The starting design was a 63-residue minibinder of three helices, set against dimethylallyltranstransferase from Nocardia brasiliensis.

Target sequence: MSECKTATLISASCALGAWAAHADASRATCLAAFGLHIGRAFQLVDDLLGVFGDPDSTGKPLYADLIRRKKSLPVVAALNSDTVAGRRLSQRYADTEPFAGDELARLAQLIVDAGGKQWAEVAARRSRIEAEKSLLAADPETSAAADLLTLADLILSRDH

Starting binder: MSREAAEAIELARRRLDSDSDDGDELLRKVERAVRRSGGDESEYAFYVALAFIARDAFSPLRR

Modelled complex:
């Protein structure tokens, strides 16, 4: 099940606002693109929290996505990394035996060692940069643009 | 999510205080979009704030 529902709603909300102001199609498209890039960054942050997030901050169990064997984006990046750690992770995921409790930390470390955590962190930052580029390409009013970026940063830093 | 929604409403507060038929229509369209997508109604305020700020990015009546 995709969690891209939030990205679609962020994009639709921004586009609806632009259409209500009678923005031309190009500017409305820029706002929709802004919303999609923010939504992608949000998904990447959510996936990072699902593996590495502190339960006290996230409300999820530590290693929640590993326990569920969810192939979230950091896991997929690790599995495709062409590294020793990535191959070890792949071999373990091919085995359907449930993960033991003390094994979860080792699996999370394999994701780190395979570069999957860093890949997702970089990808989230890049998506935030692309969102700002899309927004500014619409030539928006300065105060409203700043508010949109503040909202984006609010949801992207919500783990803290 | 509720904290983010509350902060979003505060950020958009002056823009939401508009007394206009265009604002009412935009609100209805955002609510419809959330319902059709199966979105979480507890986050309506966040999506409404986004739409109203985005509207003001291009409004010829902005001040």
């Amino acid at each position: 099940m995709s969690e891209c529902k939030t990205a679609t709603l962020i994009s639709a909300s921004c586009a609806l606002g632009a259409w209500a102001a009678h923005a031309d199609a190009s500017r409305a498209t820029c706002l929709a693109a802004f919303g999609l890039h923010i939504g992608r960054a949000f998904q990447l942050v959510d996936d990072l929290l699902g593996v590495f997030g502190d339960p006290d901050s996230t409300g999820k169990p530590l290693y929640a996505d590993l326990i569920r064997r969810k192939k979230s984006l950091p896991v997929v990046a690790a599995l495709n990394s062409d590294t020793v750690a990535g191959r070890r992770l792949s071999q373990r995921y091919a085995d359907t035996e449930p993960f033991a409790g003390d094994e979860l930390a080792r699996l999370a470390q394999l994701i780190v060692d395979a570069g999957g955590k860093q890949w997702a962190e970089v990808a989230a930052r890049r998506s935030r940069i692309e969102a700002e580029k899309s927004l500014l390409a619409a030539d928006p009013e300065t105060s409203a643009a700043a508010d949109l970026l503040t909202l984006a940063d609010l949801i992207l830093s919500r783990d803290h | 999510m509720s904290r983010e929604a509350a902060e979003a409403i505060e950020l958009a507060r002056r823009r939401l205080d508009s007394d206009s038929d265009d604002g009412d229509e935009l609100l209805r369209k955002v609510e419809r979009a959330v319902r059709r997508s199966g979105g979480d109604e507890s986050e309506y305020a966040f999506y409404v704030a986004l739409a109203f700020i985005a509207r003001d990015a291009f409004s010829p009546l902005r001040r």

The binder's third helix, from F46 to F58, lay between two helical stretches of the target, one running from L9 to A21 and the other from A144 to I155. Its first helix followed the latter stretch, while its second rested against target L9, L16 and their neighbors. All structures and binding outcomes here are computer predictions, not measurements. Each step was compared with the reference, the best design up to that point.

## Step 1: F46→Y

The prediction for F46→Y was about the same binding as the reference, the starting design. In the binder's third helix, F46 lay against target L151 and I155. Tyrosine kept those contacts and added a hydrogen bond to the backbone of L151. Elsewhere, binder E25 and K29 reached target W19, and binder L50 met target C14. A hydroxyl must give up water to bond at an interface, which may explain the lack of gain. F46 was retained.

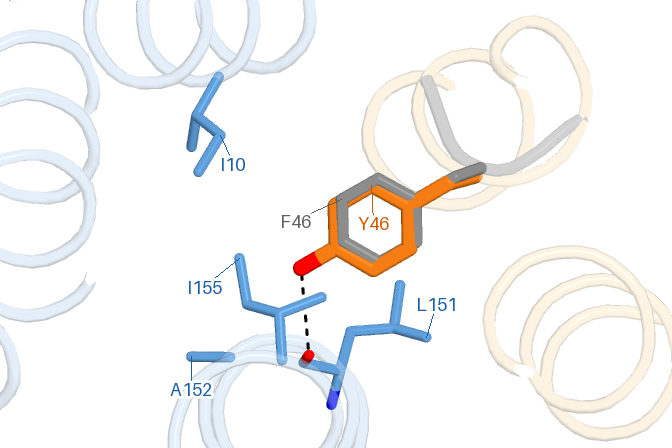
F46→Y beside target I10, L151, A152 and I155, with the old side chain in gray, the new one in orange and target residues in blue. Each close-up shows one of several predicted models, with close polar atoms joined by dashes; the discussion ignores those that don't recur across predictions.

## Step 2: R62→A

Given R62→A, the variant was expected to roughly equal the reference. R62, in the binder's tail, had leaned on target E141, whereas alanine made no lasting contact. The opposite charges had formed no salt bridge, and a contact from a presumably mobile tail seemed to be worth little. The reference was unchanged.

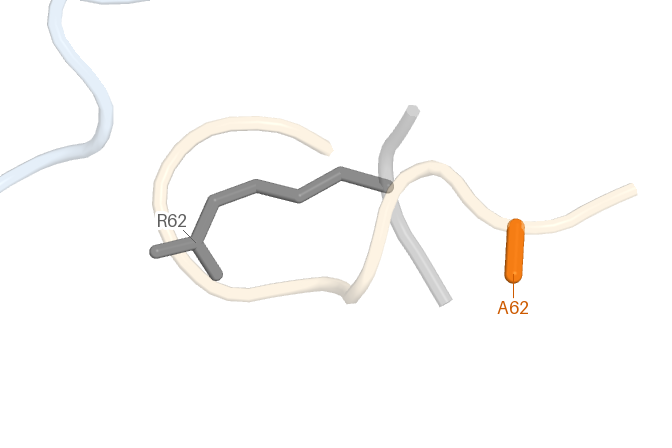
R62→A, with the old binder laid onto the new pose and no target residue near enough to draw.

## Step 3: G38→Y

The model suggested that G38→Y left affinity far lower than before. G38, in the loop after the binder's second helix, only grazed target K5. The tyrosine variant could not be placed reliably, so its contacts offered no explanation. Glycine allows backbone turns that other residues resist, and a large ring may have strained the loop or crowded the target. The mutation was discarded.

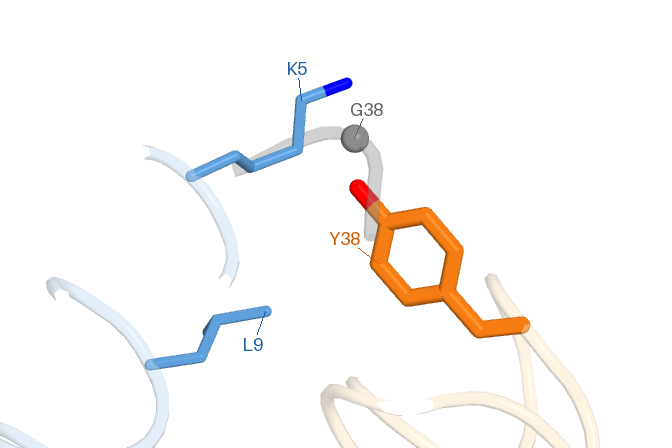
G38→Y near target K5 and L9, with the variant laid onto the earlier design's pose.

## Step 4: F58→L

F58→L was expected to improve binding. At the end of the binder's third helix, F58 had sat among target A18, A23, R27, L31, A138 and P140. Leucine gave up A138 and P140, kept the rest and gained a backbone hydrogen bond to R27. The smaller, more flexible side chain may have let the helix end settle more comfortably.

Binder E25 and K29 also gained target W19, and binder L50 gained target C14, though the same contacts had brought no benefit in step 1. Binder L26 and A54 lost target G17 and C14, respectively. The F58→L variant became the reference.

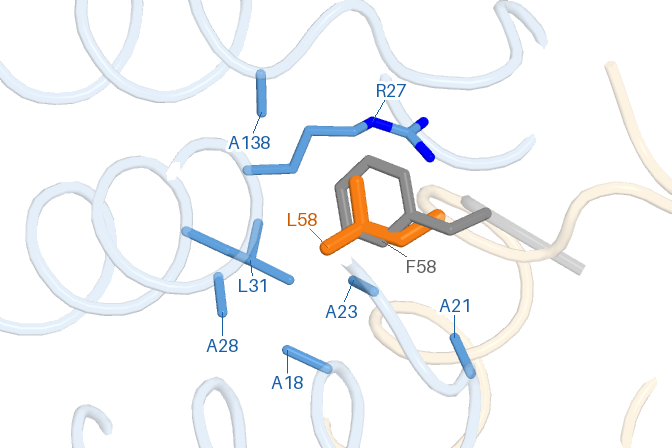
F58→L among target A18, A21, A23, R27, A28, L31 and A138.

## Step 5: F46→Y

For predicted binding, F46→Y was about neutral on the background containing L58. As before, tyrosine preserved phenylalanine's contacts with target L151 and I155 and hydrogen-bonded to the L151 backbone. The matching results suggested that the shared aromatic ring did the useful work. The reference kept F46.

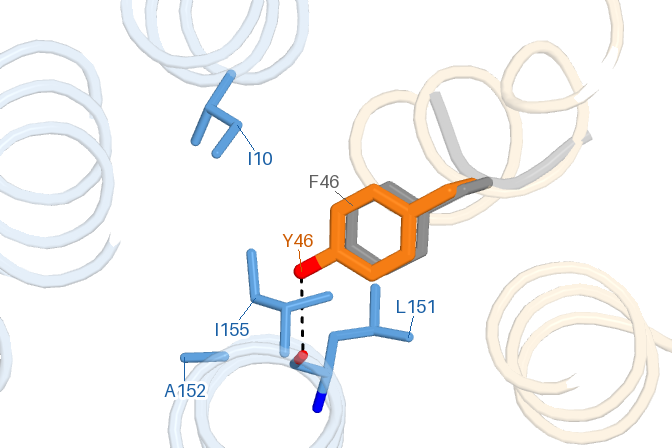
F46→Y next to target I10, L151, A152 and I155.

## Step 6: R15→L

Bearing R15→L, the binder was predicted to hold the target much less strongly. From the binder's first helix, R15 had formed a salt bridge with target D147, hydrogen-bonded to S143 and rested on A144. Leucine, which can make neither polar interaction, instead touched target L16.

The helix appeared to shift: binder E4 and E7 left target L154, binder L11 traded target T150 for A12, and the binder's own L16 met target W19. Arginine had probably helped fix this helix in position, and it was retained.

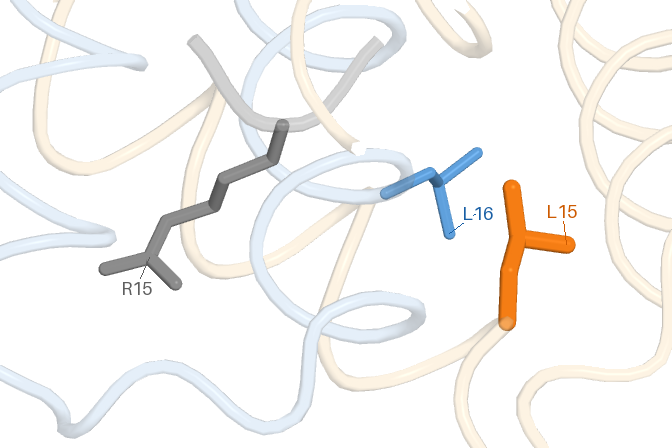
R15→L near target L16, with the old binder laid onto the new pose.

## Step 7: I53→V

With I53→V, the forecast was essentially no change from the reference. I53, midway along the binder's third helix, touched target A144, D147, L148 and L151, and valine reached all the same residues. Both side chains are branched and hydrophobic, and isoleucine's extra carbon seemed dispensable. The mutation was not carried forward.

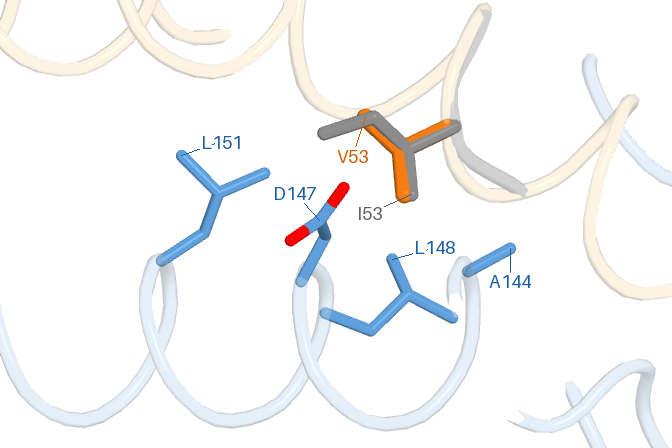
I53→V against target A144, D147, L148 and L151.

## Step 8: V30→P

Given V30→P, the variant was expected to fall far short of the reference. V30, within the binder's second helix, merely brushed target L16, and proline had no persistent contact. Nearby, binder E25 lost target W19, and binder L26 lost target L16 and A20. Gains elsewhere, including a salt bridge from binder R15 to target E141, did not compensate. Proline lacks the backbone hydrogen that helical bonding requires, so it probably distorted the helix and displaced its neighbors. V30 stayed.

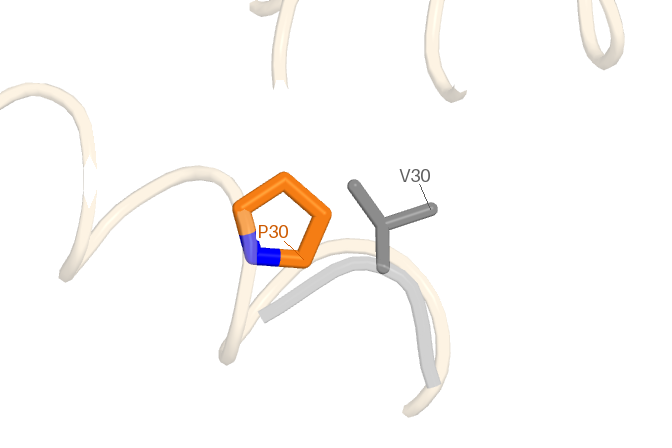
V30→P, with the old binder laid onto the new pose and no target residue within drawing range.

## Step 9: R15→T

The model suggested that R15→T lowered affinity. Threonine made no sustained contact, forfeiting arginine's interactions with target S143, A144 and D147. Binder L11 also slipped off target T150. Although threonine can hydrogen-bond, it is short and uncharged, and so was likely unable to stand in for arginine. The reference was kept.

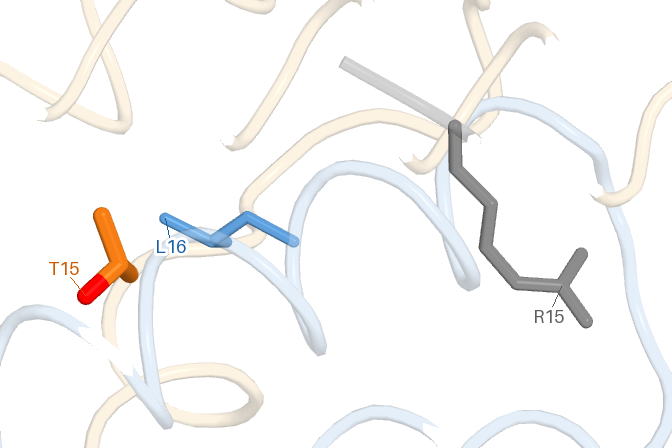
R15→T near target L16, with the old binder laid onto the new pose.

## Step 10: L11→S

L11→S was expected to weaken binding. One turn before R15 in the binder's first helix, L11 had covered target D147, T150 and L151. Serine held none of these, and binder E7 lost target L154. A small polar side chain probably left this surface uncovered and the helix less well supported. L11 remained in place.

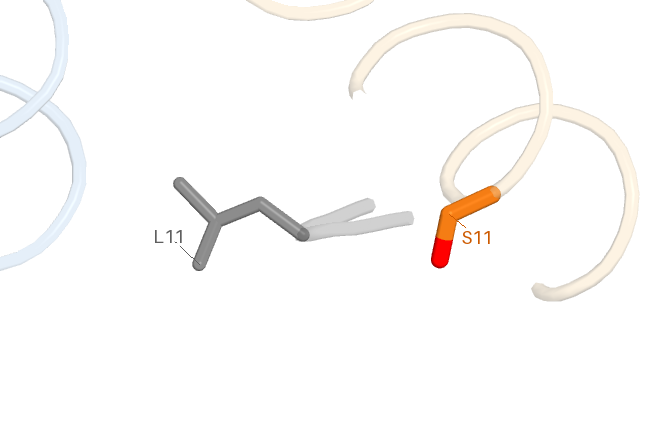
L11→S, with the old binder laid onto the new pose and no target residue close enough to show.

## Step 11: E4→R

For computed binding, E4→R was beneficial. Near the start of the binder's first helix, E4 touched only target L154 in the reference. Arginine kept that contact and extended to I155 and H160. No salt bridge appeared, so its long hydrocarbon stem may have helped by covering more of the hydrophobic surface, although the reversed charge could also have contributed. The new reference carried E4→R/F58→L.

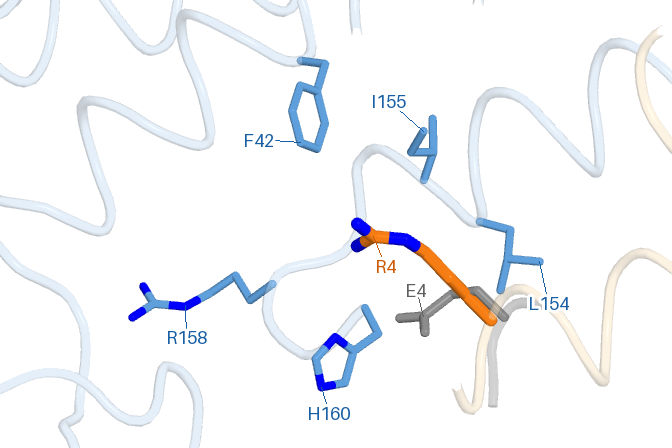
E4→R beside target F42, L154, I155, R158 and H160.

## Step 12: D17→E

Bearing D17→E, the binder was predicted to bind with about the same strength. This position lay in the loop after the binder's first helix, and neither acid engaged the target consistently. Binder R4 lost target H160 at no evident cost, suggesting that this contact was not the main source of its benefit. D17 was retained.

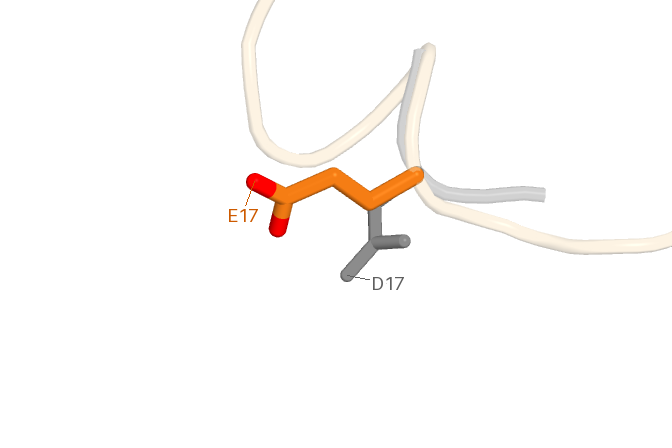
D17→E, with no target residue near enough to appear.

## Step 13: A57→E

The prediction for A57→E was a large regression from the reference. Late in the binder's third helix, A57 had made a backbone-to-backbone hydrogen bond with target E141. Glutamate lost that bond and reached in among target A144, A145 and L148, hydrogen-bonding to the A145 backbone. Fitting a larger, charged group into these nonpolar surroundings probably cost more than the new bond repaid. The mutation was dropped.

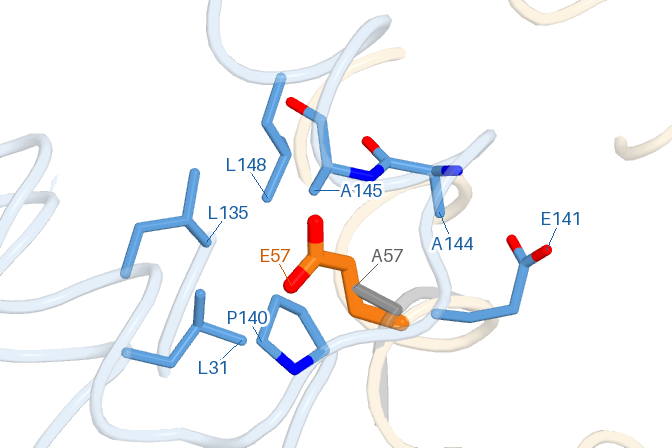
A57→E among target L31, L135, P140, E141, A144, A145 and L148.

## Step 14: R15→Q

Given R15→Q, the variant was expected to bind far more weakly than the reference. Glutamine maintained none of arginine's contacts with target S143, A144 and D147. Binder L11 lost D147 too, and a new hydrogen bond from binder R4 to target S157 did not make up the difference.

Leucine, threonine and glutamine all lacked arginine's charge and reach, the likeliest common cause of their losses. The contacts did not explain why threonine fared least badly. The reference kept R15.

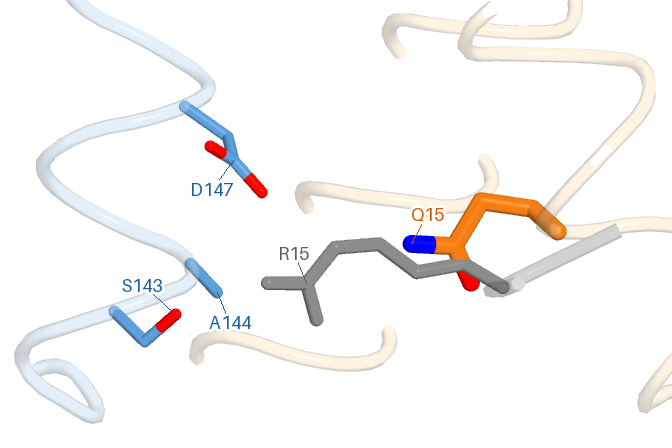
R15→Q facing target S143, A144 and D147.

## Step 15: A57→M

The model suggested that A57→M left affinity lower than before. Methionine preserved alanine's backbone hydrogen bond with target E141 and added contacts with L31, L135, P140, A144 and A145. The rest of the helix adjusted, however: binder F46 moved from target L151 to L154, and binder E43 hydrogen-bonded to target T6.

Since both larger residues at position 57 fared worse, bulk there probably disturbed the seating of the helix. Methionine's lack of charge and retained backbone bond may have softened the loss. A57 stayed.

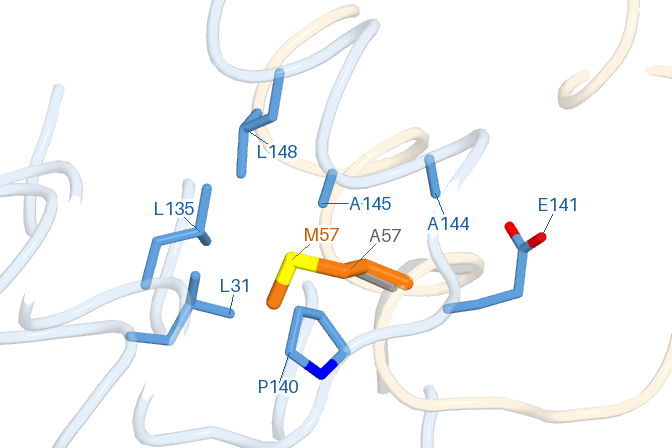
A57→M surrounded by target L31, L135, P140, E141, A144, A145 and L148.

## Step 16: L50→Q

L50→Q was expected to leave binding about as it was. In the binder's third helix, L50 had spanned target I10, S13, C14 and L151, and glutamine kept all but I10. Its similar size may have filled enough of the space, though the contacts did not show why a polar group was tolerated. The mutation was not adopted.

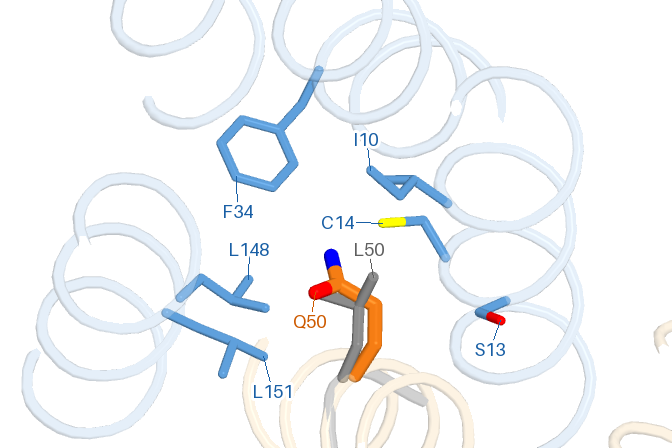
L50→Q amid target I10, S13, C14, F34, L148 and L151.

## The final design

The best design overall was the reference from step 11, carrying E4→R/F58→L. It was predicted to bind better than the starting design, with a confidently modelled interface.

Final binder: MSRRAAEAIELARRRLDSDSDDGDELLRKVERAVRRSGGDESEYAFYVALAFIARDALSPLRR

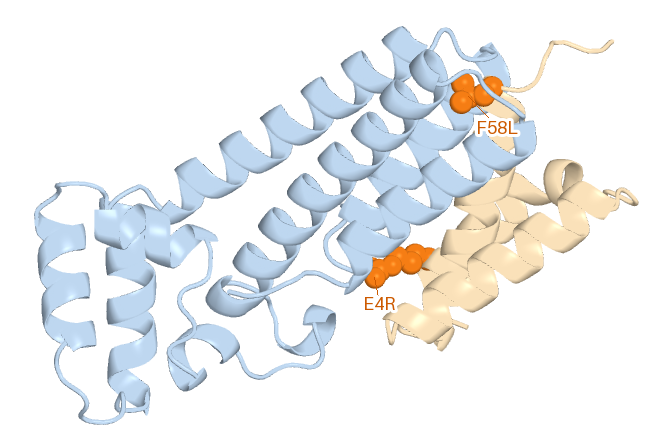
The final complex, with the target in pale blue, the binder in pale orange and the side chains that differ from the start as orange spheres.

## What the target wants

Along the binder's first helix, the predictions favored arginine at 15 for target D147 and S143, and leucine at 11 to cover target D147, T150 and L151. At position 4, beside target L154 and I155, they preferred arginine to glutamate.

Along the third helix, they favored a small alanine at 57, with its backbone bonded to target E141, and leucine over phenylalanine at 58, near target R27 and L31. Other positions were more forgiving: 46 accepted either aromatic residue tried, 53 accepted isoleucine or valine, and 50 tolerated glutamine. The mutations at loop positions 17 and 62 made little difference.

The predictions argued against uncharged replacements for R15, a small polar residue at 11, bulk or negative charge at 57, proline at 30 and a large ring in place of G38. They favored side chains that fitted the space and preserved the binder's shape, and did not reliably reward added contacts.